Engineer: The target is a protein-tyrosine-phosphatase from Planctomycetota.

Target sequence: MADTKTILMVCTGNTCRSPMAEGFAKHLIAQHLGITSDDLPARGYDIRSAGSFAYDGAPVSPESVQALQTHNIDIAAHTSSALTPDLIDKADLIYCMTDSHRQAVLSIAPQAAHKTHRLIPDQNVSDPIGMGLTAYLKTADMILAGLKNRLSEML

Starting minibinder sequence: NDEDEAENAREYERIARELPERMRESLRRYFEALREALREGKMTGAQVRRALQIRRVQLLEAARQQQ

Co-folded model of the target and the binder:
């Protein structure tokens, strides 16, 4: 493969929803290819996430770590990244948790409209912040289902 | 250092008092993650306070939308 495929997941803080989406996407793509997630870069996949109201270096929420642990996916090492024009430009596909996140991407880079989508076309992924582990588990299930649909189209 | 830890704890306590009770455990768990990052040298005390303020904004907005 000559080119890297870059997929960017976007939420607000990059500590709750989009780290879960990143983890699930890595897992699903690696599973499809029959490899481990660590080998994705060697196979031309760059899966990342960012936040529209975020700064670099914040830890992922413990509830997100716990939610993905129930799927045998470890995201504990995730640190947040701010959404930037460079990240948007580099991405081949951008999946946003909500329409507001999609609008935030487009306010930075209007030319990205053709590659920027809500993860679930007709539904926002609710923010579980502050609502306890059960809410994060429900949100994780929504994200996983949305990614299965999106990645079946791409893979 | 001890001064950063004390300042961070005061900031945490101030934010916790602003929040609905149902959200305080979530903030507490996140503050523990921030304290671990500080202890491991991955964050400075100022970065921890900034992260707490960002989390405050997120939690207050979530609380407003539930009303």
């Amino acid at each position: 493969m000559a080119d890297t495929k870059t997929i960017l997941m976007v939420c607000t803080g990059n500590t709750c929803r989009s780290p879960m989406a990143e983890g699930f996407a890595k897992h699903l793509i690696a599973q499809h290819l029959g490899i481990t997630s660590d080998d994705l870069p060697a196979r031309g996949y760059d899966i990342r996430s960012a936040g529209s109201f975020a700064y670099d270096g914040a830890p992922v929420s413990p509830e997100s770590v716990q939610a993905l642990q129930t799927h045998n996916i470890d995201i504990a090492a995730h640190t947040s990244s701010a959404l930037t024009p460079d990240l948007i430009d580099k991405a081949d596909l951008i999946y946003c948790m909500t329409d507001s996140h999609r609008q935030a991407v487009l306010s930075i880079a209007p030319q990205a409209a053709h590659k920027t989508h809500r993860l679930i076309p007709d539904q926002n992924v609710s923010d579980p912040i502050g609502m306890g582990l059960t809410a994060y588990l429900k949100t994780a299930d929504m994200i996983l289902a949305g990614l299965k649909n999106r990645l079946s189209e791409m893979l | 250092n001890d001064e950063d830890e004390a300042e961070n704890a005061r900031e945490y306590e101030r934010i916790a008092r602003e929040l609905p009770e149902r959200m305080r455990e979530s903030l507490r768990r996140y503050f523990e993650a921030l304290r671990e990052a500080l202890r491991e040298g991955k964050m400075t005390g100022a970065q921890v306070r900034r992260a707490l303020q960002i989390r405050r904004v997120q939690l207050l907005e979530a609380a407003r939308q539930q009303q």

Analyst: All structures and binding outcomes here are computed predictions, with no experimental measurement behind them.

Engineer: The first step mutates the binder from A to E at position 9 and R to H at 55. A9, in helix 1, has no steady target contact. R55, in helix 3, hydrogen-bonds to target T15 and S61 and rests against I129.

Analyst: Predicted affinity is about the same, so the starting design remains the template, the best so far. E9 makes no steady contact either. H55 keeps only I129, while binder Q58 picks up target T12. The lost hydrogen bonds appear dispensable, or their loss is offset.

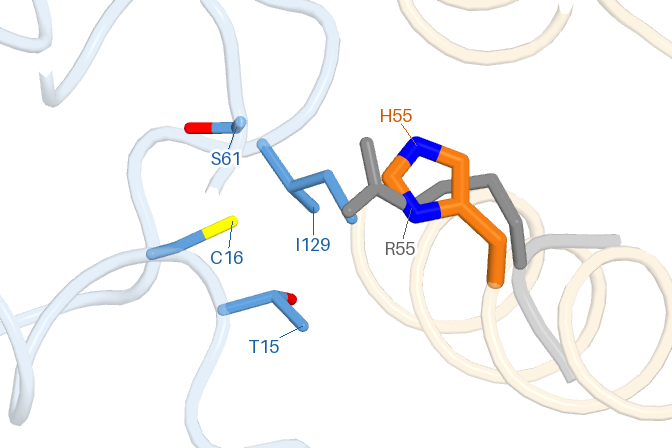
R to H at binder position 55 near target T15, C16, S61 and I129, with the old side chain gray, the new one orange and target residues blue. These views use one predicted model apiece and draw its polar contacts as dashes; the text counts only contacts that most of the models share.

Engineer: What about R to K at 29, in helix 2? The arginine lies against target P62 and hydrogen-bonds to the target's Q66.

Analyst: The modelled interaction hardly changes, and the template stays. Lysine only grazes target P62 and E63, so that hydrogen bond probably contributes little.

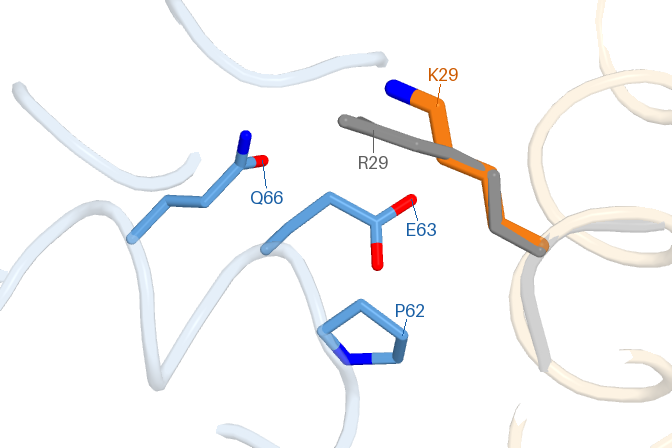
R to K at position 29, with target P62, E63 and Q66.

Engineer: And L to R at 34? This helix 2 leucine sits against P59 in a target loop.

Analyst: That is expected to reduce affinity sharply, so leucine stays. No reliable bound arrangement emerges. A long, charged side chain is probably a poor cover for the nonpolar proline ring.

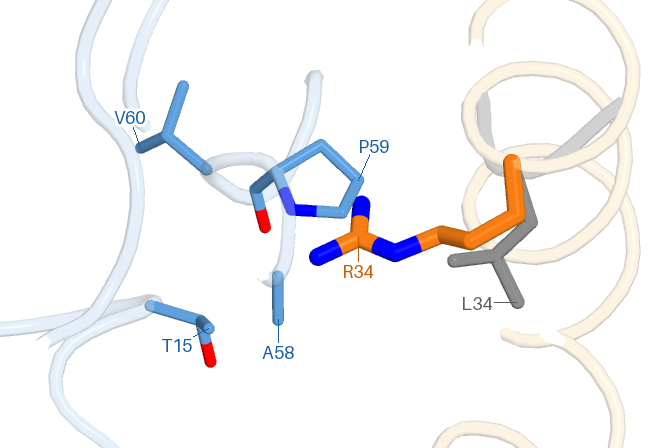
L to R at position 34, overlaid on the template's pose, with target T15, A58, P59 and V60.

Engineer: Next come L to K at 34 and Q to E at 58. L34 touches target P59, and Q58, in helix 3, touches target I129.

Analyst: The pair brings a large predicted loss and is dropped. The binder's placement becomes uncertain. Lysine again puts charge where leucine meets the proline, though the glutamate may also contribute.

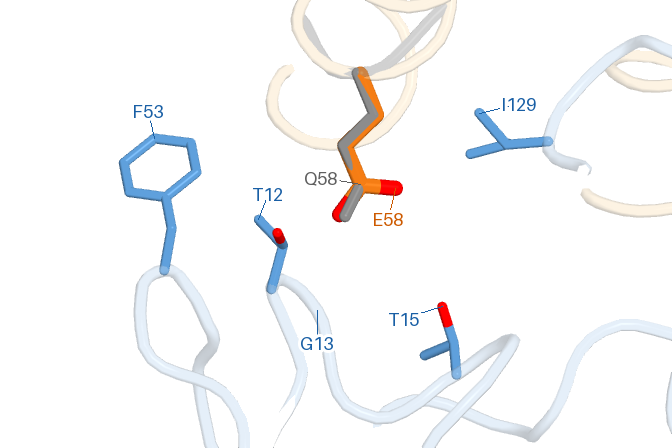
Q to E at position 58, overlaid on the template's pose, with target T12, G13, T15, F53 and I129.

Engineer: How about L to I at 34 with L to F at 59? The first leucine contacts target P59, and the second, in helix 3, target I129.

Analyst: The modelled interaction gets much weaker, and both leucines stay. I34 still touches the proline and F59 reaches target I129 and G130, but binder Y30 loses its hydrogen bond to the backbone of target P59 and its contact with S61. Either change of shape might shift helix 2 against the loop.

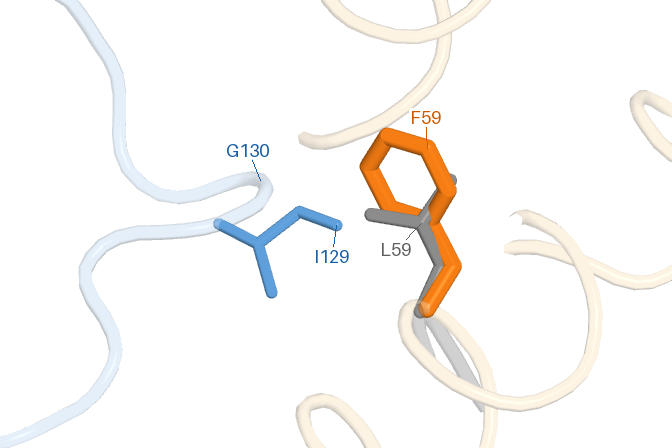
L to F at position 59, with target I129 and G130.

Engineer: Now take R to L at 55 and L to Q at 59. Both original residues lean on target I129, and R55 also bonds to T15 and S61.

Analyst: These are predicted to destabilize the complex severely, so neither is kept. There is no dependable pose to inspect. Polar glutamine may suit I129 poorly, or leucine may fit badly at 55.

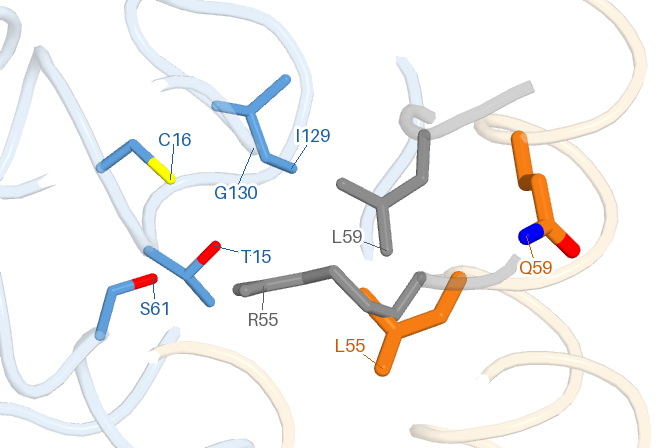
R to L at 55 and L to Q at 59, overlaid on the template's pose, with target T15, C16, S61, I129 and G130.

Engineer: What does L to I at 59 do alone, given the leucine's contact with target I129?

Analyst: Expected affinity holds roughly level, and the template is unchanged. Isoleucine preserves that contact, although binder V57 loses target F53. An aliphatic side chain of the same size seems acceptable here.

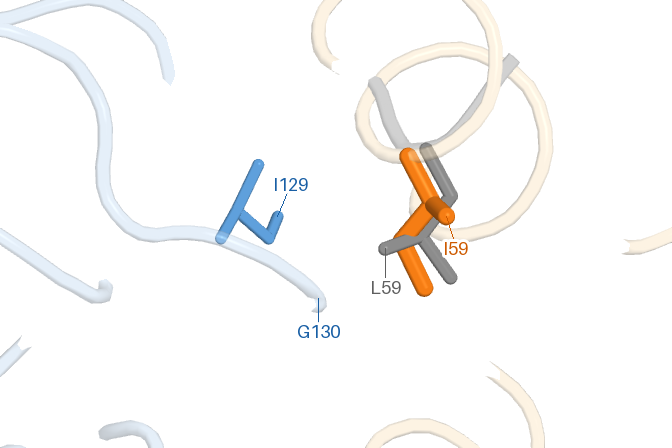
L to I at position 59, with target I129 and G130.

Engineer: The next step pairs L to R at 38 with R to Y at 55. L38, in helix 2, has no steady target contact, while R55 meets target T15, S61 and I129.

Analyst: This is expected to enhance affinity, and it becomes the template. R38 has no steady contact. Binder Y55 lies against I129 without arginine's hydrogen bonds, Q58 gains target T12, and S26 loses its bond to target E63. The broad ring may cover I129 well, but histidine gives similar contacts without a predicted gain, and R38 could act indirectly.

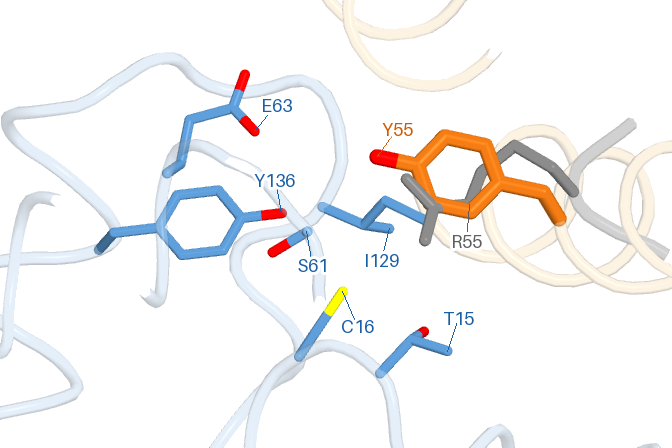
R to Y at position 55, with target T15, C16, S61, E63, I129 and Y136.

Engineer: Then I to F at 54 and Q to R at 58, both in helix 3? I54 now touches target F53, A54 and Y55, and Q58 touches target T12 and I129.

Analyst: The modelled interaction gets stronger, and both mutations enter the template. F54 covers the same three residues. R58 keeps T12 and I129, adds target G13, hydrogen-bonds to T15 and forms a salt bridge with D127, despite the like charge of target R17 nearby. Aromatic packing and the new polar contacts could both help, and this step cannot separate them.

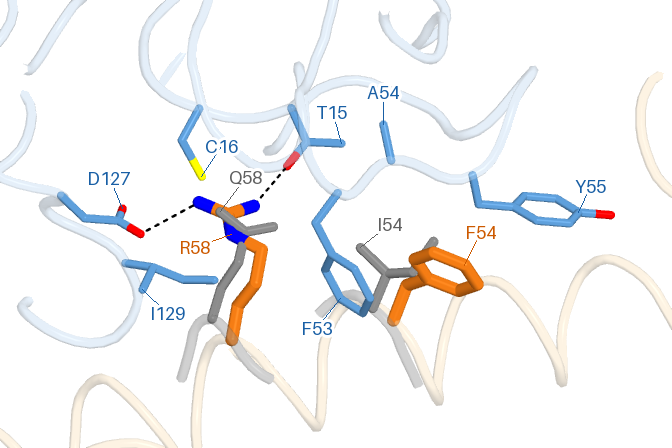
Q to R at 58 and I to F at 54, with target T15, C16, F53, A54, Y55, D127 and I129.

Engineer: What of F to I at 54 with Y to H at 55? The phenylalanine rests on target F53, A54 and Y55, and the binder's tyrosine on target I129.

Analyst: It is a predicted loss, so the template stands. I54 misses target A54, while H55 retains I129. Binder S26 regains its bond to target E63 and binder Q66 touches target M131, evidently without compensating. The smaller side chains probably cover the surface less fully.

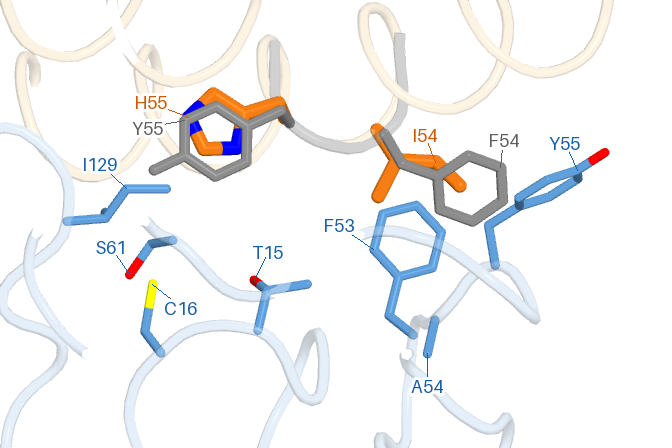
F to I at 54 and Y to H at 55, with target T15, C16, F53, A54, Y55, S61 and I129.

Engineer: In helix 2, consider M to A at 23 and L to E at 34. M23 contacts target G130, and L34 target P59.

Analyst: Expected affinity falls steeply, and both are discarded. The binder has no trustworthy placement. Every charged replacement at 34 so far comes with this result, though trimming the methionine may cost something too.

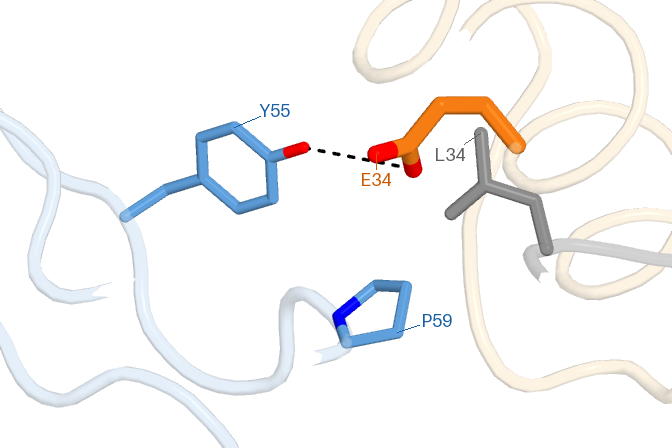
L to E at position 34, with target Y55 and P59.

Engineer: How do A to L at 51 and F to T at 54 fare? A51, in helix 3, just brushes target Y55 and A58, while F54 covers target F53, A54 and Y55.

Analyst: They are predicted to destabilize the complex and are not carried forward. L51 packs against target Y55 and A58, but T54 scarcely reaches target F53 and Y55. Binder Q47 loses target Y55, V57 loses F53, and R58 loses G13. Threonine is probably too small for this aromatic patch.

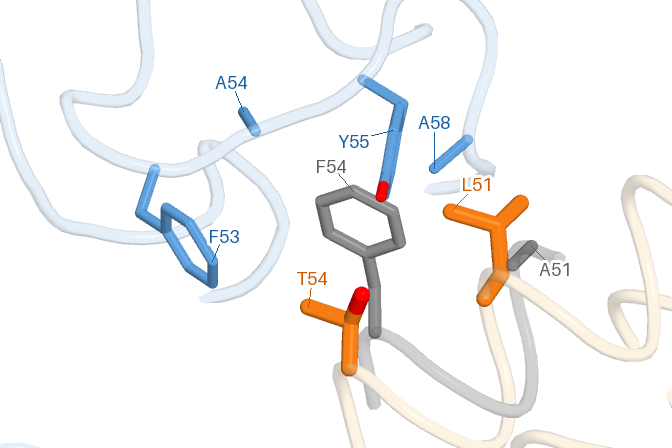
F to T at 54 and A to L at 51, with target F53, A54, Y55 and A58.

Engineer: Next are A to P at 33 and R to K at 58. A33 lightly touches target P59 and P62. R58 contacts target T12, G13 and I129, bonds to T15 and pairs with D127 near R17.

Analyst: The predicted loss is large, and the template keeps both originals. No convincing pose remains. Proline may distort helix 2, and lysine lacks arginine's spread of hydrogen-bond donors, so either could be responsible.

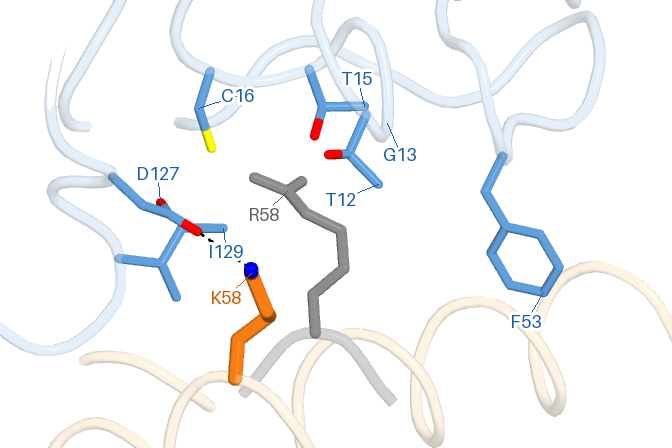
R to K at position 58, with target T12, G13, T15, C16, F53, D127 and I129.

Engineer: And S to A at 26? In the template, this helix 2 serine only skims target E63 and G130.

Analyst: That is predicted to stabilize the complex, and alanine joins the template. It skims the same two residues, so contacts don't explain the result. Alanine's greater preference for helices is one possible reason.

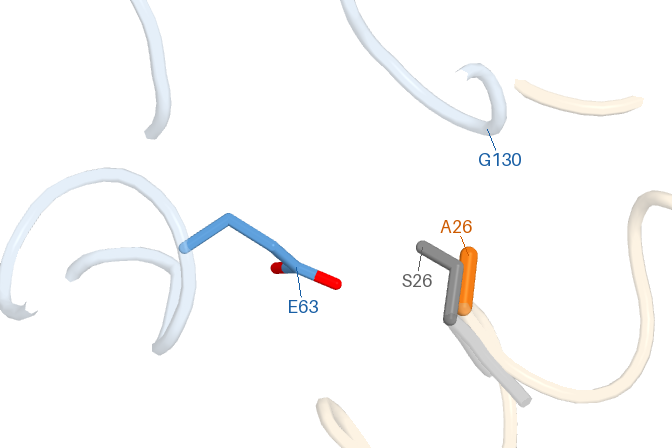
S to A at position 26, with target E63 and G130.

Engineer: What about F to D at 54, where the ring meets target F53, A54 and Y55?

Analyst: The modelled interaction weakens greatly, so phenylalanine stays. Aspartate makes only a glancing contact with target Y55. Binder Q47 loses that tyrosine, V57 loses target F53, and R58 loses T12. A short, charged side chain likely leaves the patch uncovered and loosens neighboring contacts.

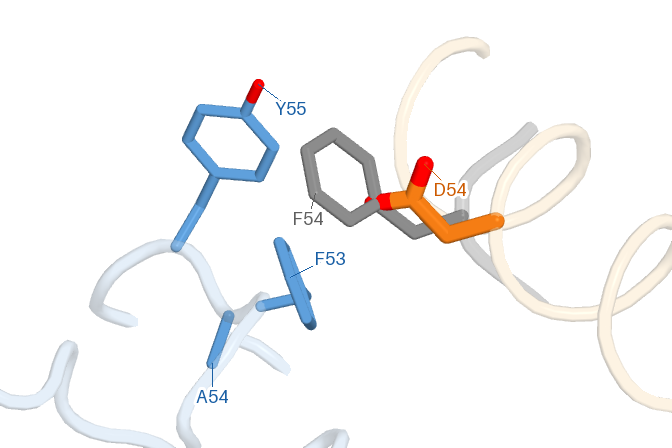
F to D at position 54, with target F53, A54 and Y55.

Engineer: Now R to I at 29 and L to F at 59. R29 rests on target P62, and L59 on target I129.

Analyst: The combination is expected to reduce affinity drastically and is set aside. The bound arrangement is too uncertain to read. Phenylalanine at 59 again accompanies a large predicted loss, suggesting crowding, but it is never tried alone.

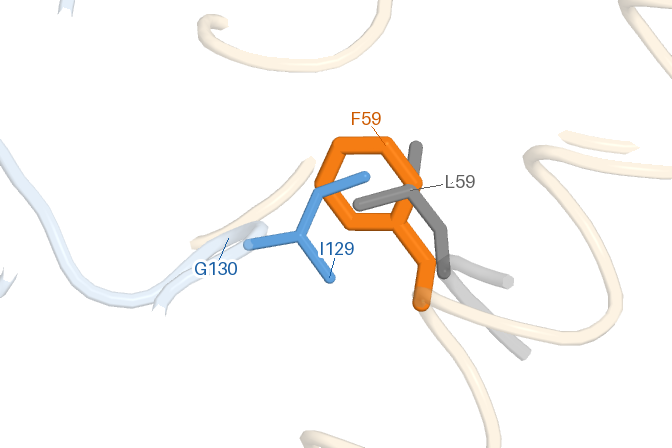
L to F at position 59, with target I129 and G130.

Engineer: How about A to W at 51 with L to Y at 59? The alanine is at the fringe of target Y55 and A58, and the leucine touches target I129.

Analyst: The modelled interaction is far weaker, and neither is adopted. W51 spreads over target G13, T15, A54, Y55 and A58, and Y59 meets I129 and G130. Binder M43 gains target G57 and A58. However, F54 trades target A54 and Y55 for T12, and Q47 loses target Y55. The added bulk seems to displace useful packing.

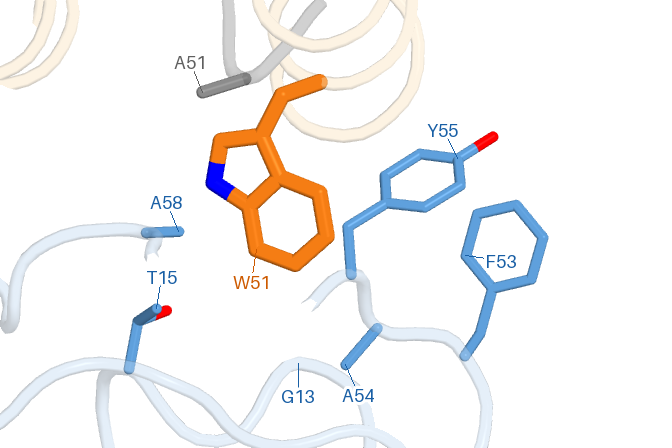
A to W at position 51, with target G13, T15, F53, A54, Y55 and A58.

Engineer: And Q to R at 47? This helix 3 glutamine lies against target Y55.

Analyst: Predicted affinity is essentially unchanged, so glutamine stays. Arginine keeps the packing and adds hydrogen bonds to target Y55 and the backbone of D56. These may do little more than replace bonds to water.

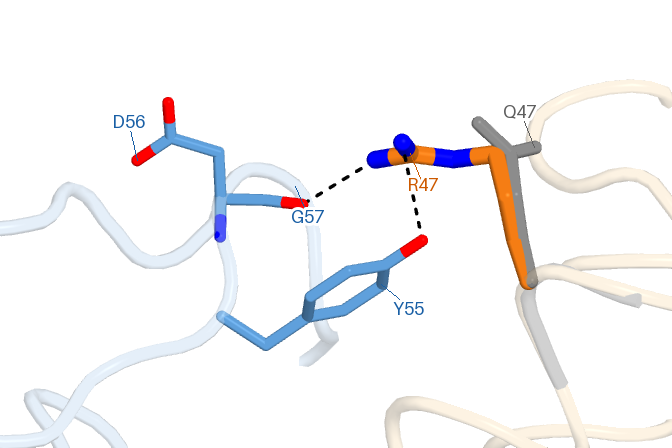
Q to R at position 47, with target Y55, D56 and G57.

Engineer: Which design is best overall?

Analyst: The template carrying S to A at 26, L to R at 38, I to F at 54, R to Y at 55 and Q to R at 58. It is predicted to bind far better than the start, with a confidently modelled interface.

Final sequence: NDEDEAENAREYERIARELPERMREALRRYFEALREARREGKMTGAQVRRALQFYRVRLLEAARQQQ

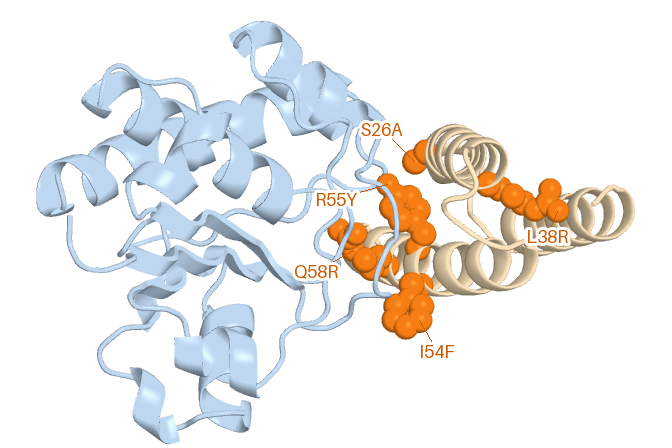
The final complex, with the target pale blue, the binder pale orange and side chains that differ from the start as orange spheres.

Engineer: What does this target want from a binder?

Analyst: The predictions favor two helices packed closely against its loops. In binder helix 3, they favor a large aromatic at 54 over target F53, A54 and Y55, with support from binder Q47, R50 and V57. Tyrosine at 55 and leucine or isoleucine at 59 suit target I129, and arginine at 58 reaches target T15 and D127. The evidence for binder Y55 and R58 comes from paired mutations.

In helix 2, they favor leucine at 34 against target P59, Y30 bonding to that proline's backbone, and alanine at 26. Position 29 accepts arginine or lysine. Binder M23 and Q66 add contacts with target G130 and M131.

The predictions argue against charge at 34 and a small polar or acidic residue at 54. Less certainly, they disfavor aromatics at 59, tryptophan at 51 and proline within helix 2. Extra contacts alone do not ensure a predicted gain, especially when they disturb the packing already there.